Side chains at the interface of an acylphosphatase minibinder

The target was an acylphosphatase from Micrococcales: MVRVHVVVHGMVQGVGFRFSARVEAQRHGVTGWVRNRSDGAVEAELEGEPAAIDRMLAWFDEGPPGASVSSMTSSDLEPTGEPGFRVLS

The starting design was a minibinder of 93 residues: PARHFPFRIRSRIKNPEYRERAREVERMYNDPELSAEEKRRIARELIRLVERELREARRRGADRDTIEDLEIELRILRAVLELVRENIEYERQ

The predicted pose of the binder on its target:
């Protein structure tokens, strides 16, 4: 199991990014959370099998239709084992 | 346990010099020979430099690609500083 922190910037809020991310997480068996930040970013923590996390990060780099991602940063965290995928604020 | 390592950047920076600067930031953050405090100082200095470059570019009416590249770089640096601050806080537990 791998856990990553990811932040995307660009035209990423107001385009359904968070709810699309939950659909993708459910599809790939990824747990964690996603939220909008006050600086306009979308931030997430993603936990799952390495291949699932790779697919999630590739998805975050593009986002849903209507999104325009100008940068994505990610870093590894210790897995927590917590179930579910939540859409926060 | 180590937090936020390795750090990875993917960006749509167009100018190759600015893109290389982002890769250098990635290398600095991941450098095990630098302390978290040293990383914080470097990140803060780089933020000040890029903020100045961006203000100057805006005042001069630089093209949109230049402005966008600098804005992306600044966001990357701010993300780095945030993570470094978290690492310092974590180490103080």
């Amino acid at each position: 199991m791998v856990r990553v922190h990811v932040v995307v910037h660009g035209m990423v809020q107001g385009v359904g990014f968070r709810f699309s991310a939950r659909v993708e997480a459910q599809r790939h068996g990824v747990t964690g959370w996603v939220r909008n930040r006050s600086d306009g970013a979308v931030e997430a923590e993603l936990e799952g099998e390495p291949a699932a996390i790779d697919r999630m990060l590739a998805w975050f780099d593009e986002g849903p239709p209507g999104a325009s991602v100008s940068s994505m940063t990610s870093s590894d965290l210790e897995p927590t084992g917590e179930p579910g995928f939540r859409v926060l604020s | 346990p180590a937090r936020h390592f390795p750090f990875r950047i993917r960006s749509r920076i167009k100018n190759p010099e600015y893109r290389e600067r982002a890769r250098e930031v990635e290398r600095m953050y991941n450098d095990p020979e630098l302390s978290a405090e040293e990383k914080r100082r470097i990140a803060r200095e780089l933020i000040r430099l890029v903020e100045r470059e961006l203000r100057e570019a805006r005042r001069r009416g630089a093209d949109r690609d230049t402005i966008e590249d600098l804005e992306i770089e600044l966001r990357i640096l701010r993300a780095v500083l945030e993570l470094v601050r978290e690492n310092i806080e974590y180490e103080r537990q």

The site centered on the target strand from Val69 to Asp76, with His5, Val7, His9, Arg37 and Glu45 on other strands and Asp61 and Glu62 on a helix. Nothing was tested in the laboratory, and all structures and effects on binding were computed.

The binder's first strand paired with that target strand. Binder Phe5, Arg8, Arg10 and the loop residue Arg12 made backbone hydrogen bonds to target Asp76, Ser74, Met72 and Ser70, respectively, while the binder's third helix rested against target Ser70 and His9. Each variant was made from, and compared with, the best design so far, called the parent sequence.

P6L/I72A amounted to a predicted downgrade to binding. Binder Pro6 had rested on target Asp76, and binder Ile72, in the third helix, on target Ser70. Leucine removes proline's backbone restraint and alanine offers less packing surface, so either could have mattered, but the variant could not be placed reliably on the target. The starting design remained the parent sequence.

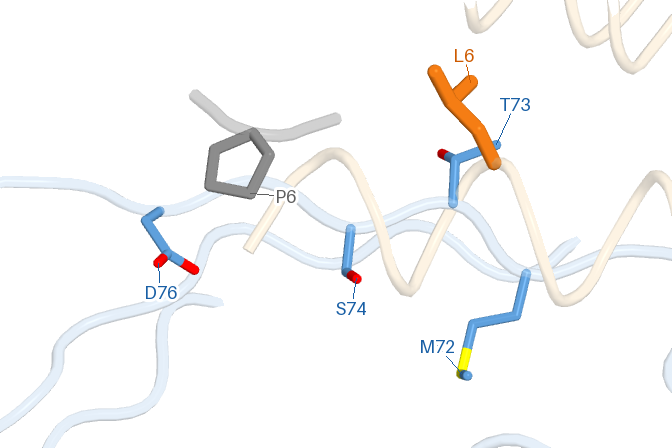
P6L is overlaid on the parent pose near target Ser74 and Asp76, with the old side chain gray, the new one orange and target residues blue. Here and below, any dashes link polar atoms that lie close in one sampled model; the text counts only contacts that most of the models share.

Under I9M, predicted affinity fell sharply. Ile9, in the binder's first strand, had only grazed target Met72 and Thr73, and the variant had no dependable pose, so the contacts did not explain the loss. Possibly the beta-branched isoleucine supported the strand better than flexible methionine did.

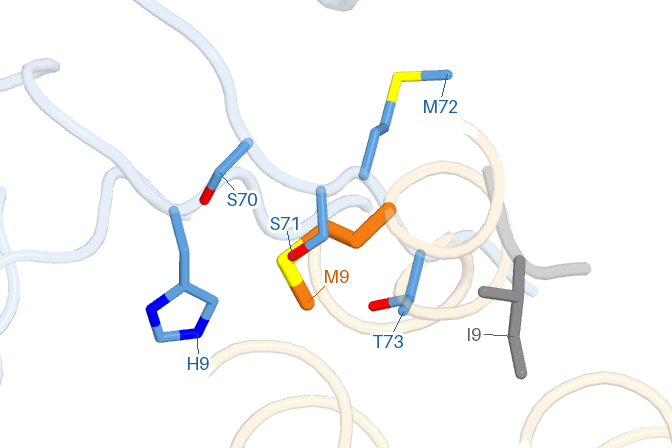
I9M is overlaid on the parent pose beside target Met72 and Thr73.

Following H4M/P6Y, the target was expected to be bound far more weakly than by the parent sequence. Binder loop residue His4 had lain against target His5 and Leu77 and hydrogen-bonded to Ser75. Methionine lacks that polar ring, and tyrosine put a bulky group where binder Pro6 had met target Asp76. The resulting pose was uncertain, and the two effects could not be separated.

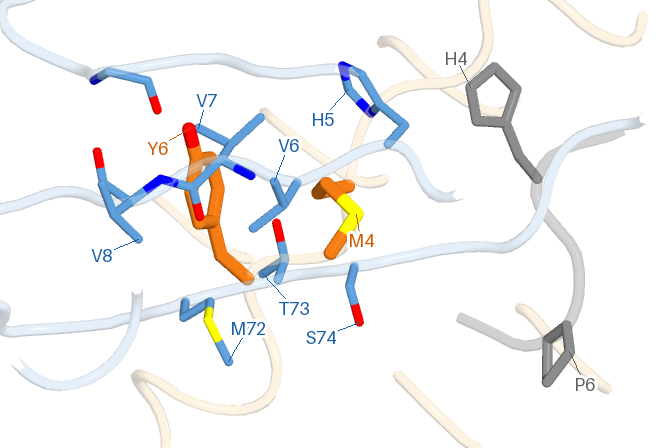
H4M/P6Y is superimposed on the parent pose, with target His5, Val7, Thr73 and Ser74.

R12L was a large downgrade to modelled binding. Binder Arg12 had formed salt bridges with target Asp61 and Glu62 while leaning on Ser70. No convincing pose emerged with leucine, probably because an uncharged hydrocarbon could not complement that acidic patch.

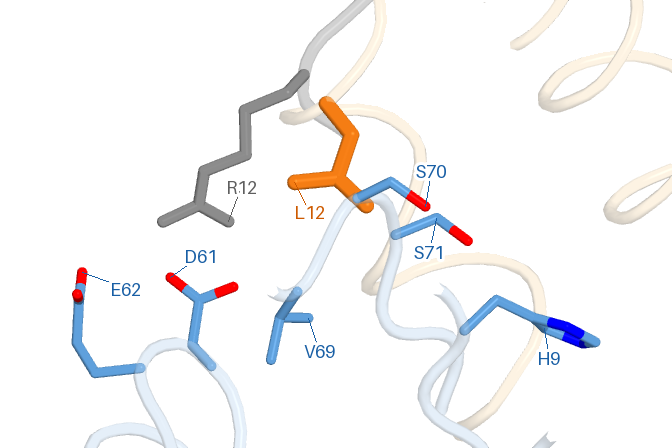
R12L is overlaid on the parent pose near target Asp61, Glu62 and Ser70.

Under R12K/R75E/A79E, computed affinity rose greatly, and this variant became the parent sequence. The pose shifted. Binder Lys12 kept the positive charge but traded the salt bridges for packing against target Val69 and a hydrogen bond to its backbone. In the binder's third helix, Glu75 touched target His9 as arginine had. Binder Ala79 had lacked a stable partner, whereas Glu79 lay against target Val7, hydrogen-bonded to His9 and formed a salt bridge with Arg37, despite the nearby negative charge of target Asp39. These contacts made Glu79 a plausible contributor, although no mutation was isolated.

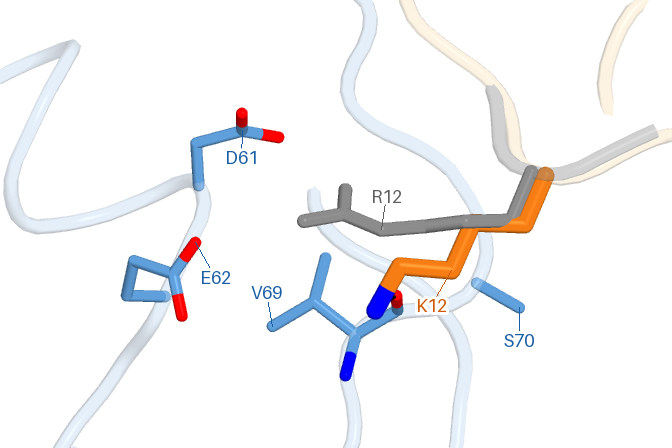
R12K is shown with target Asp61, Glu62, Val69 and Ser70.

Following P6V/F7S/I72W, predicted binding was much poorer than that of the new parent sequence. Binder Pro6, Phe7 and Ile72 had contacted target Asp76, Thr73 and Ser70, respectively, and the variant could not be positioned with confidence. A freer backbone at position 6, lost hydrophobic surface at 7 or crowding by tryptophan at 72 might each have contributed.

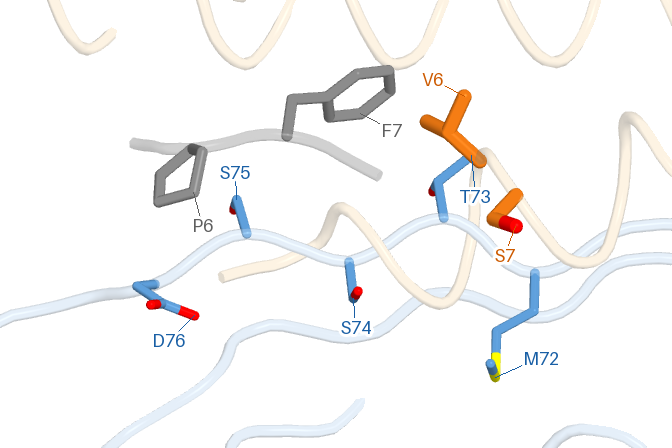
P6V and F7S are superimposed on the parent pose along target Met72 to Asp76.

H4Y/F5R/S11Y counted as a severe predicted downgrade. Binder Tyr4 preserved histidine's packing but lost the hydrogen bond to target Ser75, and binder Arg5 kept the backbone bond to target Asp76. Binder Tyr11 only skimmed target Ser71, against which the smaller serine had fitted. Elsewhere, binder Lys12 stopped packing against target Ser70, and new contacts from binder Arg10 and Glu75 apparently did not compensate.

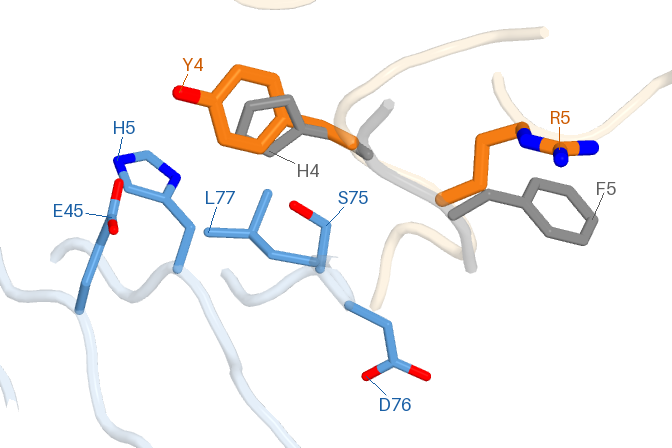
H4Y and F5R are shown with target His5, Ser75, Asp76 and Leu77.

Under F5G/K12R, modelled affinity went up, and both mutations were carried forward. Binder Arg12 recovered its salt bridges to target Asp61 and Glu62 and bonded to the Asp61 backbone, consistent with a guanidinium group reaching more partners than lysine's amine. Binder Gly5 held the backbone bond to target Asp76, which needs no side chain. Binder Arg3 also gained a salt bridge to target Glu45 and contact with Leu77, and binder Arg10 settled against target Met72, although binder Ser11 lost its packing against target Ser71.

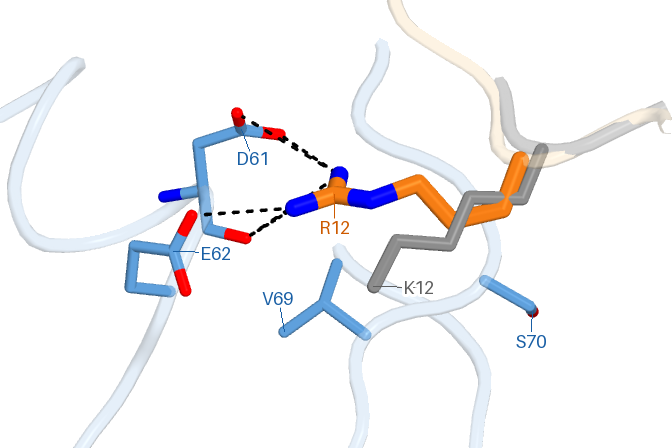
K12R is shown with target Asp61, Glu62, Val69 and Ser70.

Following R3L/E75R, the target was predicted to be bound about as well as by the parent sequence, which was retained. Binder Leu3 gave up the salt bridge to target Glu45, while binder Arg75 lay against target His9 as glutamate had. Unless the effects cancelled, that bridge was dispensable and position 75 accepted a long side chain of either charge.

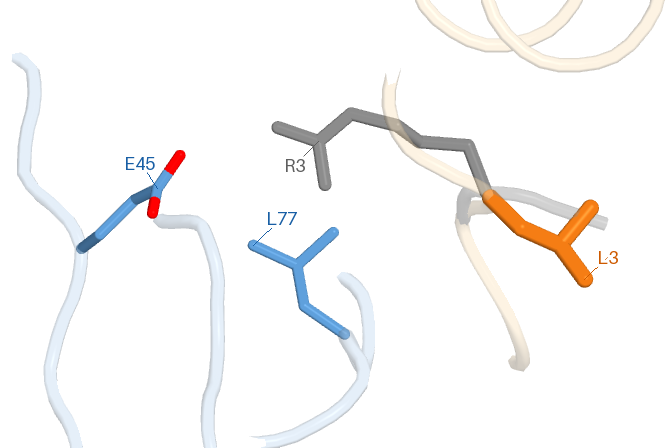
R3L is shown with target Glu45 and Leu77.

R12I/E79N registered as a downgrade to computed binding. Binder Ile12 stayed on target Ser70 but lost the links to Asp61 and Glu62. Binder Asn79 still touched target Val7, but made hydrogen bonds to target Arg37 and Thr73 in place of the Arg37 salt bridge and the His9 bond. Removing charge pairs at both positions was a likely cause, with each one's share unknown.

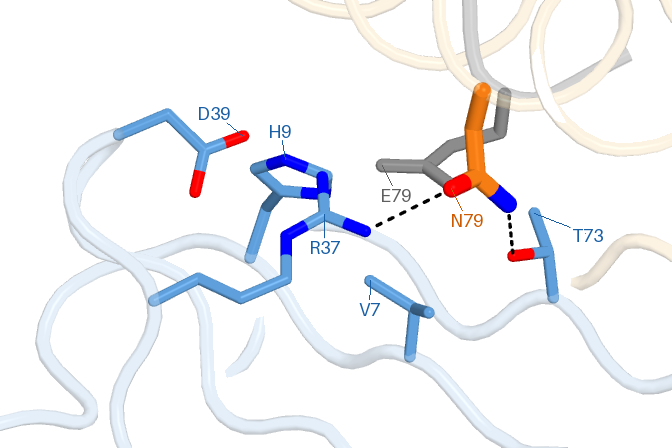
E79N is shown with target Val7, His9, Arg37 and Thr73.

Under H4Y/R10V/I76T, expected affinity dropped steeply. Binder His4 had hydrogen-bonded to target Ser75, binder Arg10 had paired with target Asp61 and lain against Met72, and binder Ile76, in the third helix, had covered target Ser71. Tyrosine changed the first group's geometry, valine removed charge and reach, and threonine reduced hydrophobic surface. Without a trustworthy pose, the cause remained open.

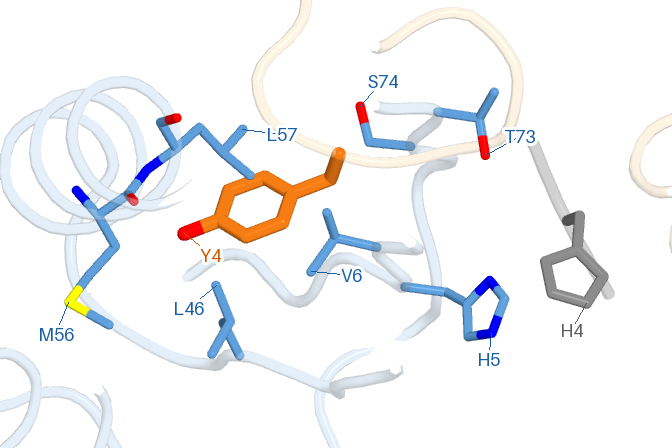
H4Y is overlaid on the parent pose, with target His5, Thr73 and Ser74.

Following G5Q, predicted binding was weaker than with the parent sequence. Binder Gln5 kept its backbone bond to target Asp76, but binder Pro6 lost its own, and binder Arg3 lost its salt bridge to target Glu45. Glycine's conformational freedom may have helped its neighbors settle onto the target.

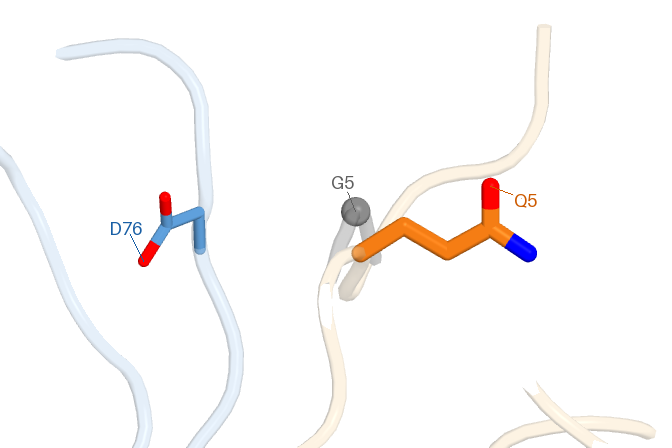
G5Q is shown beside target Asp76.

F7Q was a major downgrade to predicted binding. Binder Phe7 had rested on target Thr73, whose methyl group offers a small nonpolar surface. With glutamine the pose became unreliable, as it had in the variant containing F7S, suggesting that this strand position needed a hydrophobic side chain.

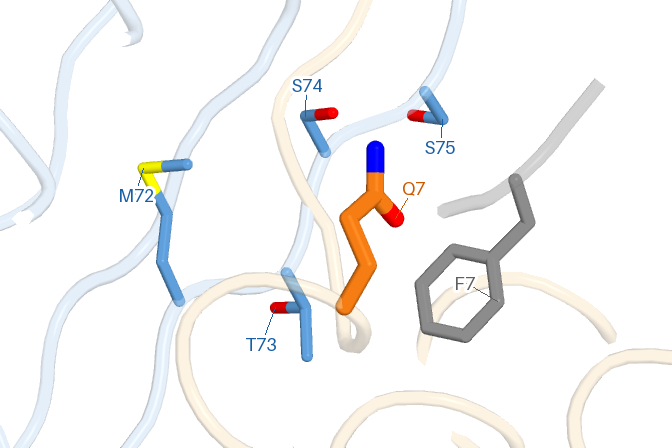
F7Q is superimposed on the parent pose near target Thr73, Ser74 and Ser75.

Under R3G/R8Y, computed affinity went down greatly. Binder Arg3 had paired with target Glu45, and binder Arg8 had held target Ser74 through the backbone and a further hydrogen bond. The variant had no well-defined pose. The earlier tolerance of Leu3 cast some suspicion on Tyr8, although glycine might also have loosened the binder's loop.

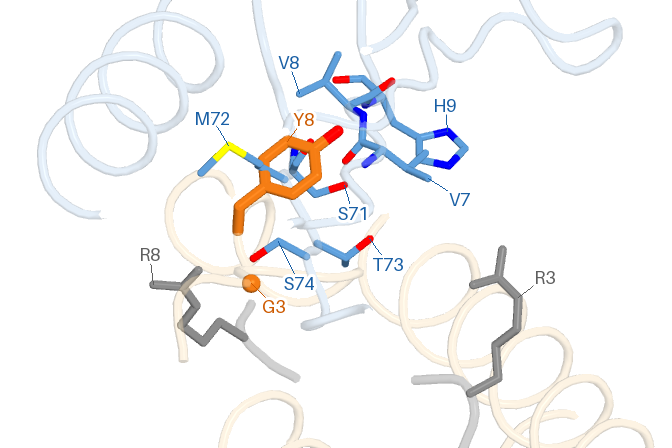
R3G/R8Y is overlaid on the parent pose, with target Val7, His9, Met72 and Ser74.

Following F7L, the target was expected to be bound more tightly, and this variant became the parent sequence. The contacts did not explain the gain. Binder Leu7 only brushed target Thr73, Ser74 and Ser75, binder Arg8 lost its extra hydrogen bond to target Ser74, and binder Arg10 lost its salt bridge to target Asp61. Leucine may have supplied the hydrophobic character that glutamine and serine lacked, in a shape easier to accommodate than a phenyl ring.

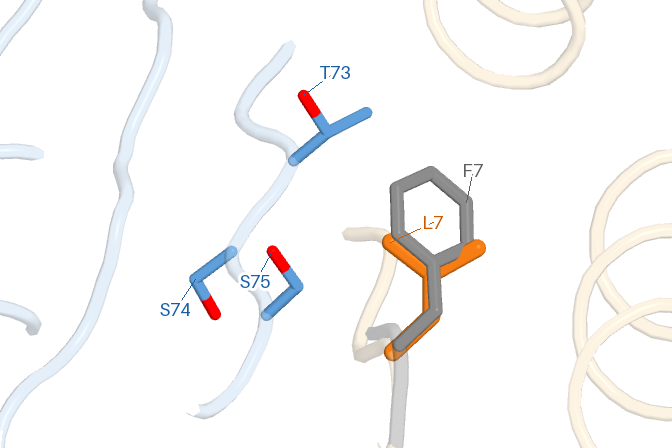
F7L is shown with target Thr73, Ser74 and Ser75.

R8S/E79Y came out as a large predicted downgrade. Binder Ser8 kept the backbone bond to target Ser74. Binder Tyr79 contacted target His5, Val7 and Thr73 but abandoned His9 and Arg37, the latter pairing with binder Glu82 instead. Binder Arg10 also lost its packing against target Met72. Tyrosine's new contacts may have been a poor substitute for the carboxylate's, though shortening Arg8 could also have been costly.

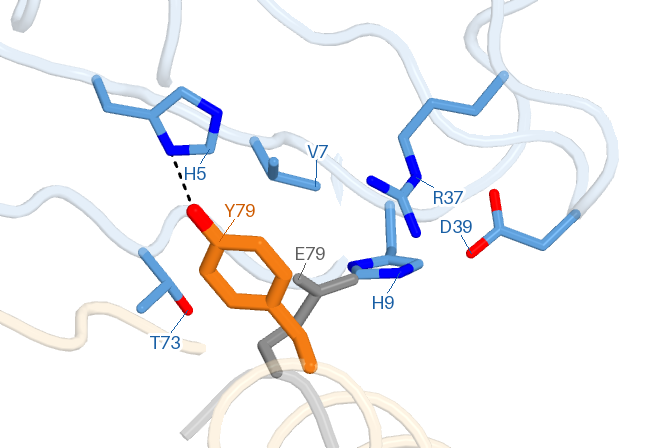
E79Y is shown with target His5, Val7, His9, Arg37 and Thr73.

Under R10F, modelled affinity held roughly steady, and the parent sequence was kept. Binder Phe10 made the same backbone bond and packing contact with target Met72 as arginine had. An aromatic ring and arginine's aliphatic stem can both lie against methionine, so surface seemed to matter more here than charge.

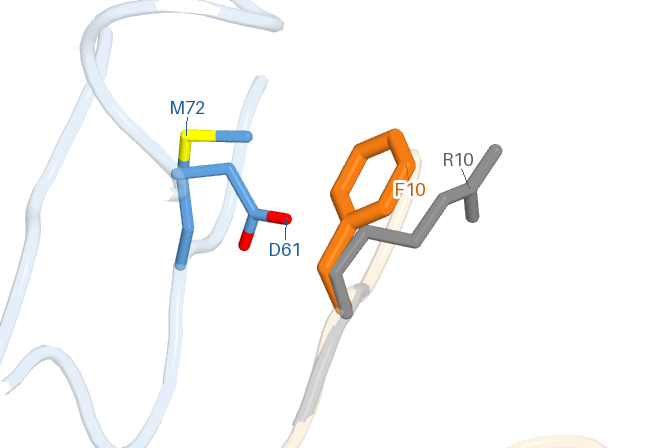
R10F is shown with target Asp61 and Met72.

The best design overall carried F5G/F7L/R75E/A79E and was predicted to bind far better than the start: PARHGPLRIRSRIKNPEYRERAREVERMYNDPELSAEEKRRIARELIRLVERELREARRRGADRDTIEDLEIELEILREVLELVRENIEYERQ

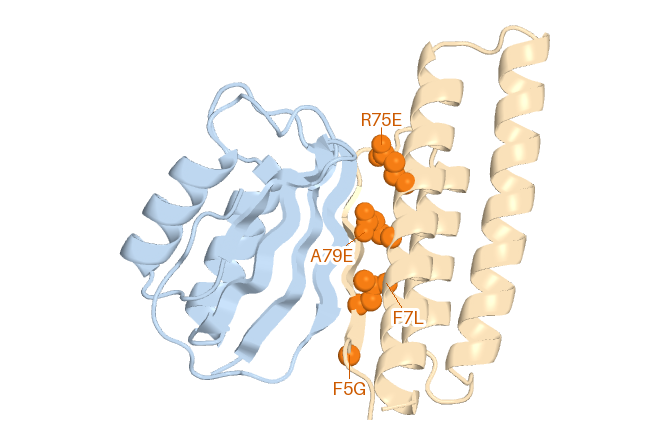
The final complex is shown with the target pale blue, the binder pale orange and the side chains that differ from the start as orange spheres.

The predictions favored a binder whose backbone paired with target Ser70 to Asp76 through binder positions 5, 6, 8, 10 and 12. They also favored complementary charges on either side of that strand: arginine at binder position 12 for target Asp61 and Glu62, and glutamate at 79 for target Arg37 and His9. Along the binder strand, single mutations supported flexible glycine at 5, hydrophobic leucine at 7 and branched isoleucine at 9, while either arginine or phenylalanine served at 10. Binder positions 3 and 75 appeared tolerant.

The predictions further favored keeping the binder's polar His4 ring, rigid Pro6, long Arg8 and hydrophobic Ile72 and Ile76, although these were changed only in combinations. The binder changes they argued against were a polar residue at 7, methionine at 9, a hydrophobic residue at 12 and, less certainly, loss of the negative charge at 79.